The starting design was a nanobody (VHH) modelled against a PIN-family toxin component of a toxin-antitoxin system from a Chloroflexota bacterium, which it engaged through all three CDRs and part of its framework. All structures and binding outcomes described here were computed, not measured.

Target sequence (possibly a single domain): MTKFVTAVFDTNILVRLRLAKSKAIRKLWDALLAGEFELITSESILAELDRVLHYPRIFDSNRLSDESVAEFIDTLRRKAVLIEELYEVWRVDEDETDNMFLAAALETYADYLVSEDKHLRAIKYYHGVQIVGLAQFQKEIGL

Starting nanobody: DVQLQASGGGSVQAGGSLRLSCVASQNVSSFRTTGWYRQVPGSQRERVALIYGDSTFYAGSVEGRFTISRDNAKNSIYLQMNNLKPEDSAVYYCRATTTSLYWGQGTQVTVSS

The two are predicted to dock like this:
Amino acid sequence: MTKFVTAVFDTNILVRLRLAKSKAIRKLWDALLAGEFELITSESILAELDRVLHYPRIFDSNRLSDESVAEFIDTLRRKAVLIEELYEVWRVDEDETDNMFLAAALETYADYLVSEDKHLRAIKYYHGVQIVGLAQFQKEIGL
Amino acid sequence: DVQLQASGGGSVQAGGSLRLSCVASQNVSSFRTTGWYRQVPGSQRERVALIYGDSTFYAGSVEGRFTISRDNAKNSIYLQMNNLKPEDSAVYYCRATTTSLYWGQGTQVTVSS
Repeated sequence: MTKFVTAVFDTNILVRLRLAKSKAIRKLWDALLAGEFELITSESILAELDRVLHYPRIFDSNRLSDESVAEFIDTLRRKAVLIEELYEVWRVDEDETDNMFLAAALETYADYLVSEDKHLRAIKYYHGVQIVGLAQFQKEIGL
Repeated sequence: DVQLQASGGGSVQAGGSLRLSCVASQNVSSFRTTGWYRQVPGSQRERVALIYGDSTFYAGSVEGRFTISRDNAKNSIYLQMNNLKPEDSAVYYCRATTTSLYWGQGTQVTVSS
């Protein structure tokens, strides 16, 4: 059987999960709900997700509601492993947001950080964490 | 809060066996995942074995030699390590998750040639 993997998703990946516009993304969501991989997240990551889902270009264009956003975030709290990230400032950057994803992955010894951000992707590998795009991650978990 | 206590480490010659134990302060049947990780000084901690539901998963380097198991009555998770090799020398940590993540303290395994 394939290996069981642990991953952190950046905010844009989580937004794509909420919007569910492709079959591949919906399969990934179903895999999370079924526990086929371990998602690591934090209250800081979920707070950013909440903020980004309320941007008018996302909220209004996709006809989201406060209730549907809250429900999605609550589902993530129940299905993911939520770390207590008091805060850690990694000295690796120009982007404080990117630090919180990398910090979460490093603190938990996650296998992957899943991101389409080219700055993060250019790192490729950092202290045991592989930084991969969505398509590669789906391949690694057999989707 | 979940407390995890690992034990059973020690020194053994190559080809030997050890059994690691991890006792939890709560009912282990309530854990989403349980597993063993190991770390060599100066390297990243790596996953060795994991239980999720009724399924078990192993790192390729230990598959066929190590067996993870769970005893709900004793609130314990075990790692049976057979045919040990010098490269298995490390500090071994048990790990469990609910909606939160918990680590045990390490137990040293040293395999001499």

Residues were numbered sequentially along each chain, not by an antibody scheme. In CDR1, binder Arg32 hydrogen-bonded to the backbone of target Arg78, Lys79 and Ala80. In CDR2, Leu50, Tyr52 and Phe57 gathered around target Phe4. In CDR3, Arg95 formed a salt bridge with target Glu38, Thr99 made a backbone hydrogen bond with target Leu82, and Leu101 rested on target Thr108. Framework residues Arg45 and Trp103 lay against target Tyr109, while binder Arg47 paired with target Asp111.

## Candidate 1

Y52S+L101M was judged a probable large gain in predicted affinity. Binder Tyr52 had touched target Phe4 and Gly35 and hydrogen-bonded to the Ala34 backbone, whereas serine kept only the Phe4 contact. Binder Met101 retained leucine's contact with target Thr108 and added Val81. Flexible methionine may have fitted this largely nonpolar patch better, although the two substitutions were not separated. Both entered the current lead.

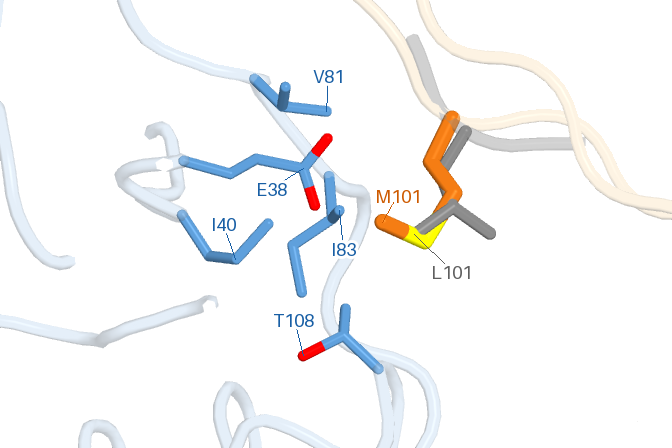
L101M near target Val81 and Thr108, with the old side chain gray, the new one orange and target residues blue. Here and below, any dashes link polar atoms that lie close in one sampled model; the description keeps to bonds found in a majority of the models.

## Candidate 2

The predicted effect of F57W on binding was strongly negative. In the lead, binder Phe57 lay across target Thr2, Lys3 and Phe4, but the variant could not be placed reliably. The larger indole may have been too bulky for this N-terminal segment. Phe57 was retained.

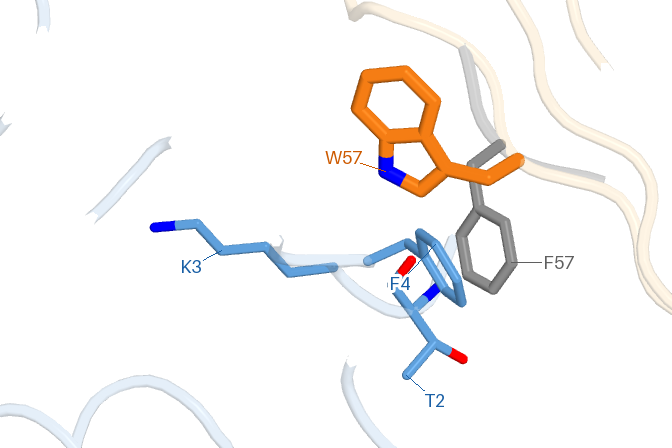
F57W beside target Thr2, Lys3 and Phe4.

## Candidate 3

When S52I+S100D was introduced, modelled binding was greatly weakened. Binder Ser52 had contacted target Phe4, and binder Ser100, in CDR3, had grazed target Val81 and Leu82. No dependable complex emerged for the variant, so neither the branched isoleucine nor the new negative charge could be singled out. The lead was unchanged.

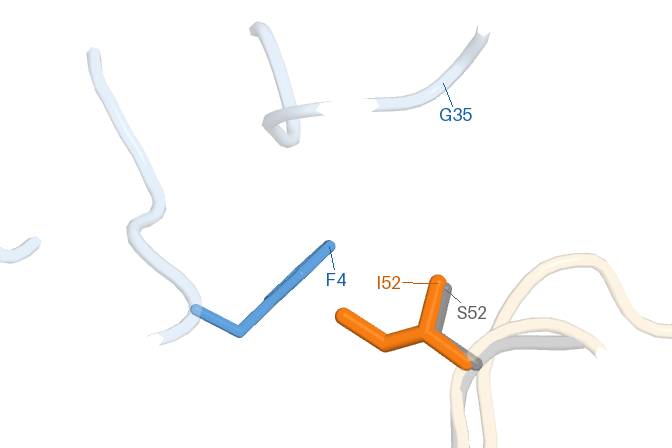
S52I, overlaid on the earlier design's pose, near target Phe4 and Gly35.

## Candidate 4

With S52V+S100Y present, the binder's hold was expected to loosen sharply. Binder Val52 still met target Phe4, and binder Tyr100 settled against target Leu82, which serine had only brushed. Framework Gln44 and Arg47 even gained hydrogen bonds, to the target's His127 backbone and Thr6 respectively. These contacts did not explain the loss, and neither substitution was kept.

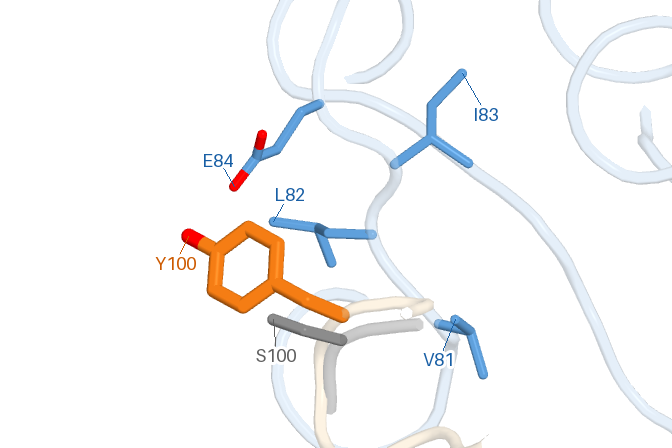
S100Y beside target Val81, Leu82, Ile83 and Glu84.

## Candidate 5

S100R probably brought a large gain in computed affinity. Where serine had scarcely reached the target, binder Arg100 lay against target Glu84 and formed a salt bridge with it. Arginine's length and positive charge presumably gave access to a carboxylate beyond serine's reach. S100R joined Y52S+L101M in the current lead.

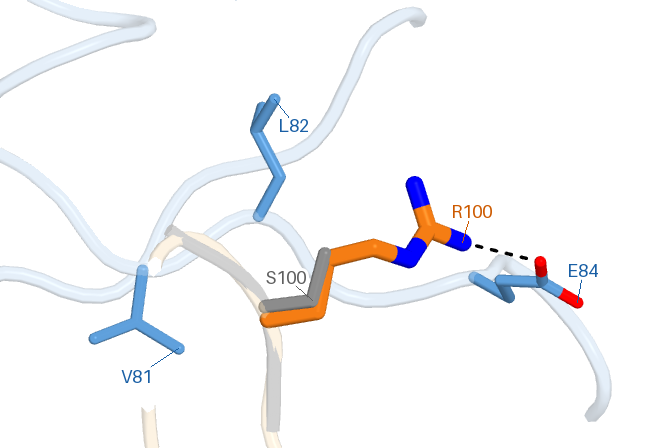
S100R with target Val81, Leu82 and Glu84.

## Candidate 6

The modelled effect of S52G+R95K on binding was strongly negative. Binder Gly52 lost serine's contact with target Phe4, while binder Lys95 preserved the salt bridge to target Glu38. Elsewhere, binder Arg47 stopped packing against target Phe4, and binder Thr97 gained a hydrogen bond to target Glu38. Sparser packing or lysine's more limited hydrogen bonding could have been responsible. The pair was discarded.

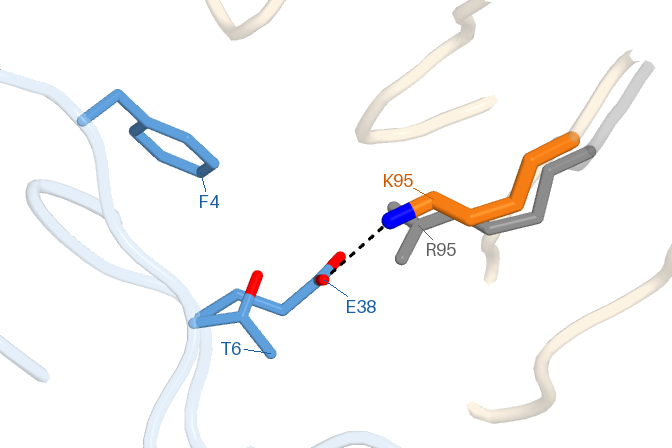
R95K near target Phe4, Thr6 and Glu38.

## Candidate 7

When S52N+T56P was introduced, predicted binding improved. Binder Asn52 kept the contact with target Phe4 and added a hydrogen bond to the Gly35 backbone. Binder Thr56 had skimmed target Met1, whereas proline made no consistent contact, and binder Arg47 lost its packing against target Phe4. The longer polar side chain or a proline-stiffened CDR2 may have helped. Both substitutions were carried into the current lead.

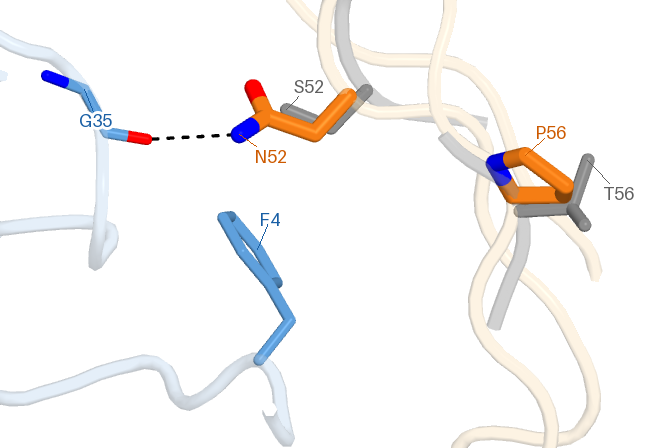
S52N+T56P with target Phe4 and Gly35.

## Candidate 8

With F57Y+T98N present, the binder's hold was predicted to stay about the same. Binder Tyr57 covered target Thr2, Lys3 and Phe4 as phenylalanine had, consistent with their similar rings. In CDR3, Thr98 had lightly touched target Val81, and asparagine only brushed that residue and Ala80. Binder Thr97 gained a hydrogen bond to target Glu38, but the lead was not replaced.

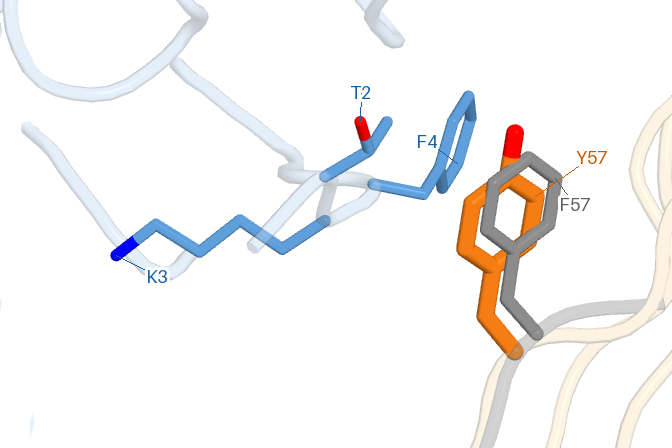
F57Y beside target Thr2, Lys3 and Phe4.

## Candidate 9

L50F+M101F was judged a probable large loss in predicted affinity. Binder Phe50 met target Phe4 as leucine had, and binder Phe101 added target Glu38 and Ile40 to methionine's contacts with Val81 and Thr108. However, binder Phe57 lost contact with target Lys3. The rigid rings may have disturbed the fit despite touching more residues. Neither was adopted.

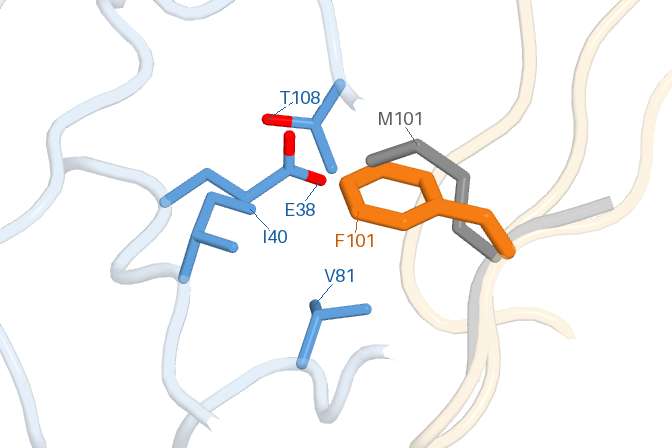
M101F among target Glu38, Ile40, Val81 and Thr108.

## Candidate 10

The computed effect of N52D on binding was essentially neutral. Binder Asp52 stayed against target Phe4 but lacked asparagine's hydrogen bond to the Gly35 backbone. Meanwhile, binder Arg47 and Met101 picked up packing with target Phe4 and Ile40, respectively. The hydrogen bond therefore seemed either minor or offset by these contacts. Asn52 remained in the lead.

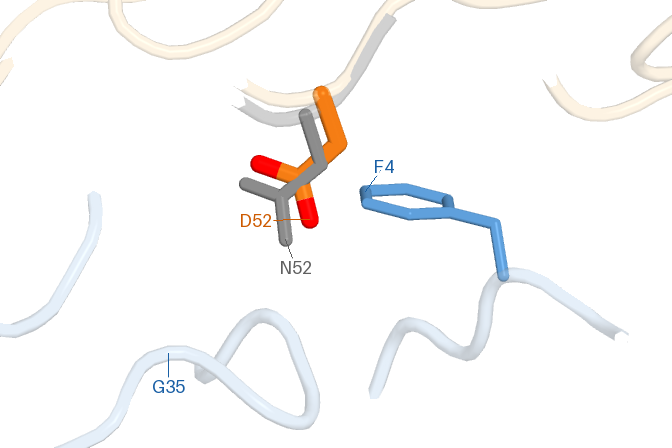
N52D near target Phe4 and Gly35.

## Candidate 11

When T99S+M101A was introduced, predicted binding was greatly weakened. Binder Ser99 preserved the backbone hydrogen bond with target Leu82. Binder Ala101, however, lost target Thr108 and hardly reached Val81. Removal of methionine's nonpolar packing was the likelier cause, although it was not tested alone. The current lead stood.

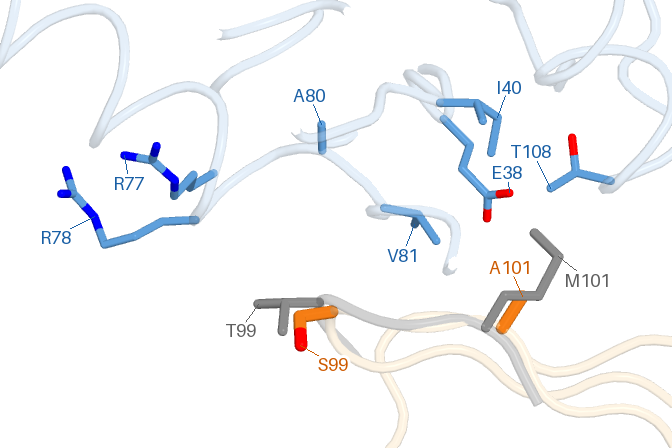
T99S+M101A with target residues including Ala80, Val81 and Thr108.

## Candidate 12

With R32A+N52L present, the binder's hold was expected to loosen severely. The variant had no trustworthy binding orientation. Alanine could not reproduce the side-chain hydrogen bonds from binder Arg32 to the backbone of target Arg78, Lys79 and Ala80, nor could leucine replace the bond from binder Asn52 to target Gly35. Either loss may have mattered, and both substitutions were dropped.

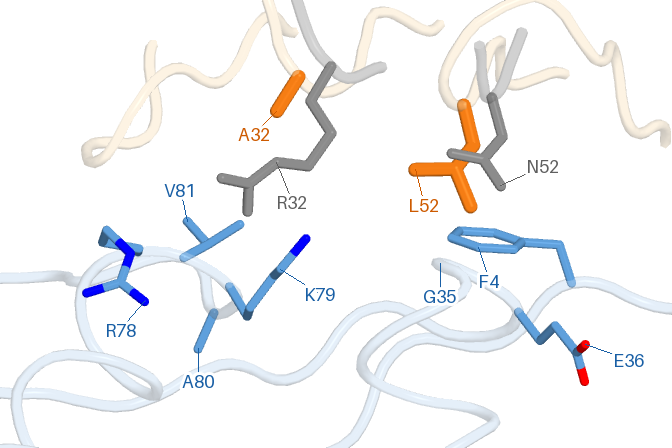
R32A+N52L with target Phe4, Gly35, Arg78, Lys79 and Ala80.

## Candidate 13

R32I+T97W probably caused a large loss in modelled affinity. In the lead, binder Arg32 bonded to the backbone at the end of a target helix, and binder Thr97 sat against target Val81. The variant's placement was too uncertain to assign contacts. Loss of arginine's hydrogen-bond donors and crowding by tryptophan were both plausible causes. The lead was kept.

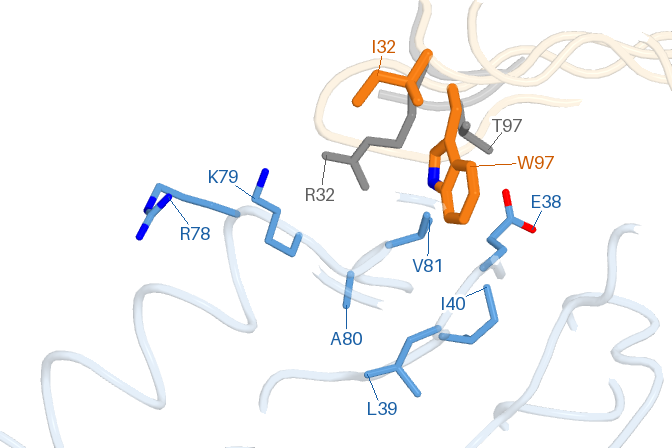
R32I+T97W, overlaid on the earlier design's pose, near target Glu38, Ile40 and Arg78 through Val81.

## Candidate 14

The predicted effect of F57V+T99D on binding was strongly negative. Binder Val57 reached only target Thr2, giving up Lys3 and Phe4, while binder Asp99 maintained the backbone bond with target Leu82. The missing aromatic surface offered a likely explanation, though a penalty from the new charge could not be excluded. Neither substitution was retained.

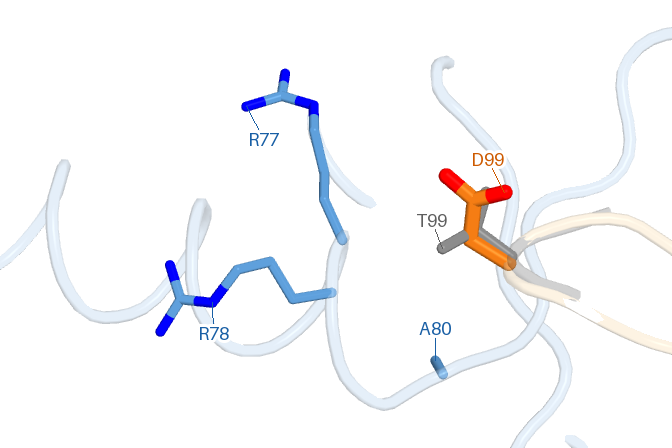
T99D near target Arg77, Arg78 and Ala80.

## Candidate 15

When L50F was introduced alone, modelled binding was weakened. Both leucine and phenylalanine at this CDR2 position contacted target Phe4, so the contacts gave no clear reason. The loss was smaller than for L50F+M101F on the same lead, suggesting that M101F had carried an additional cost. Leu50 was retained.

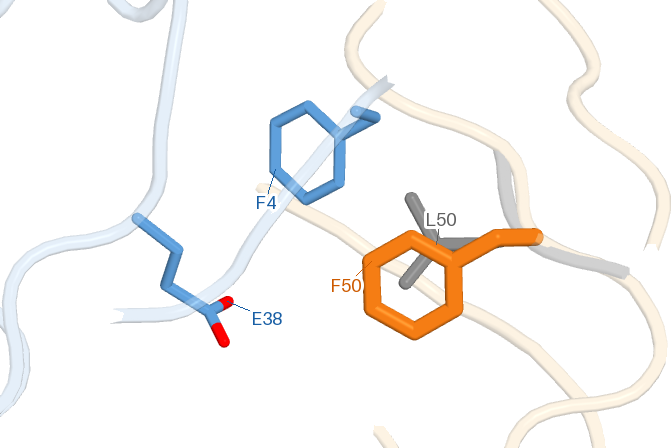
L50F beside target Phe4 and Glu38.

## Final design

Candidate 7 was the best overall, differing from the start by Y52N+T56P+S100R+L101M. Its interface was modelled with confidence, and its predicted binding was far better than that of the starting design.

Final nanobody: DVQLQASGGGSVQAGGSLRLSCVASQNVSSFRTTGWYRQVPGSQRERVALINGDSPFYAGSVEGRFTISRDNAKNSIYLQMNNLKPEDSAVYYCRATTTRMYWGQGTQVTVSS

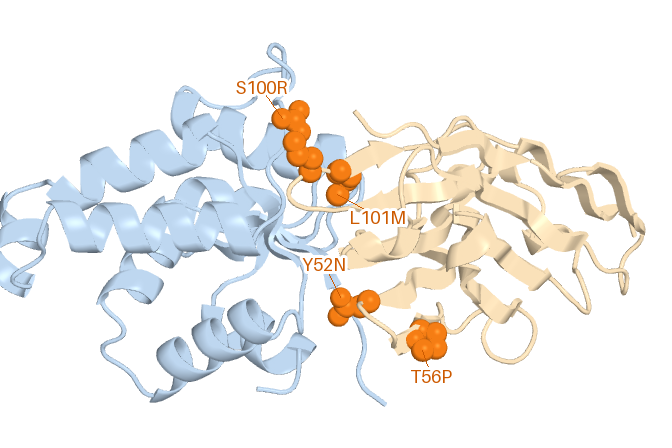
The whole final complex, with the target pale blue, the binder pale orange and side chains differing from the start as orange spheres.

## What the target wanted from a binder

Around target Phe4, the predictions favored leucine at binder position 50, phenylalanine or tyrosine at 57, and a compact polar residue such as asparagine or aspartate at 52, here accompanied by Pro56. In CDR3, they favored methionine at 101, against target Val81 and Thr108, and arginine at 100. S100R gave the only gain attributable to a single substitution, although its salt bridge to target Glu84 was not among the final model's main contacts.

The favored designs also preserved the binder's polar anchors: Arg32 to the backbone of target Arg78 through Ala80, Arg95 to target Glu38, and Thr99 to the backbone of target Leu82. Framework contacts with target Tyr109 and Asp111 persisted but were not probed.

The predictions argued against enlarging binder Leu50 to phenylalanine or Phe57 to tryptophan. More tentatively, because the evidence came from paired substitutions, they disfavored removing binder Arg32, placing glycine or an aliphatic residue at 52, shrinking 57 to valine, and exchanging Met101 for either a very small side chain or a rigid ring.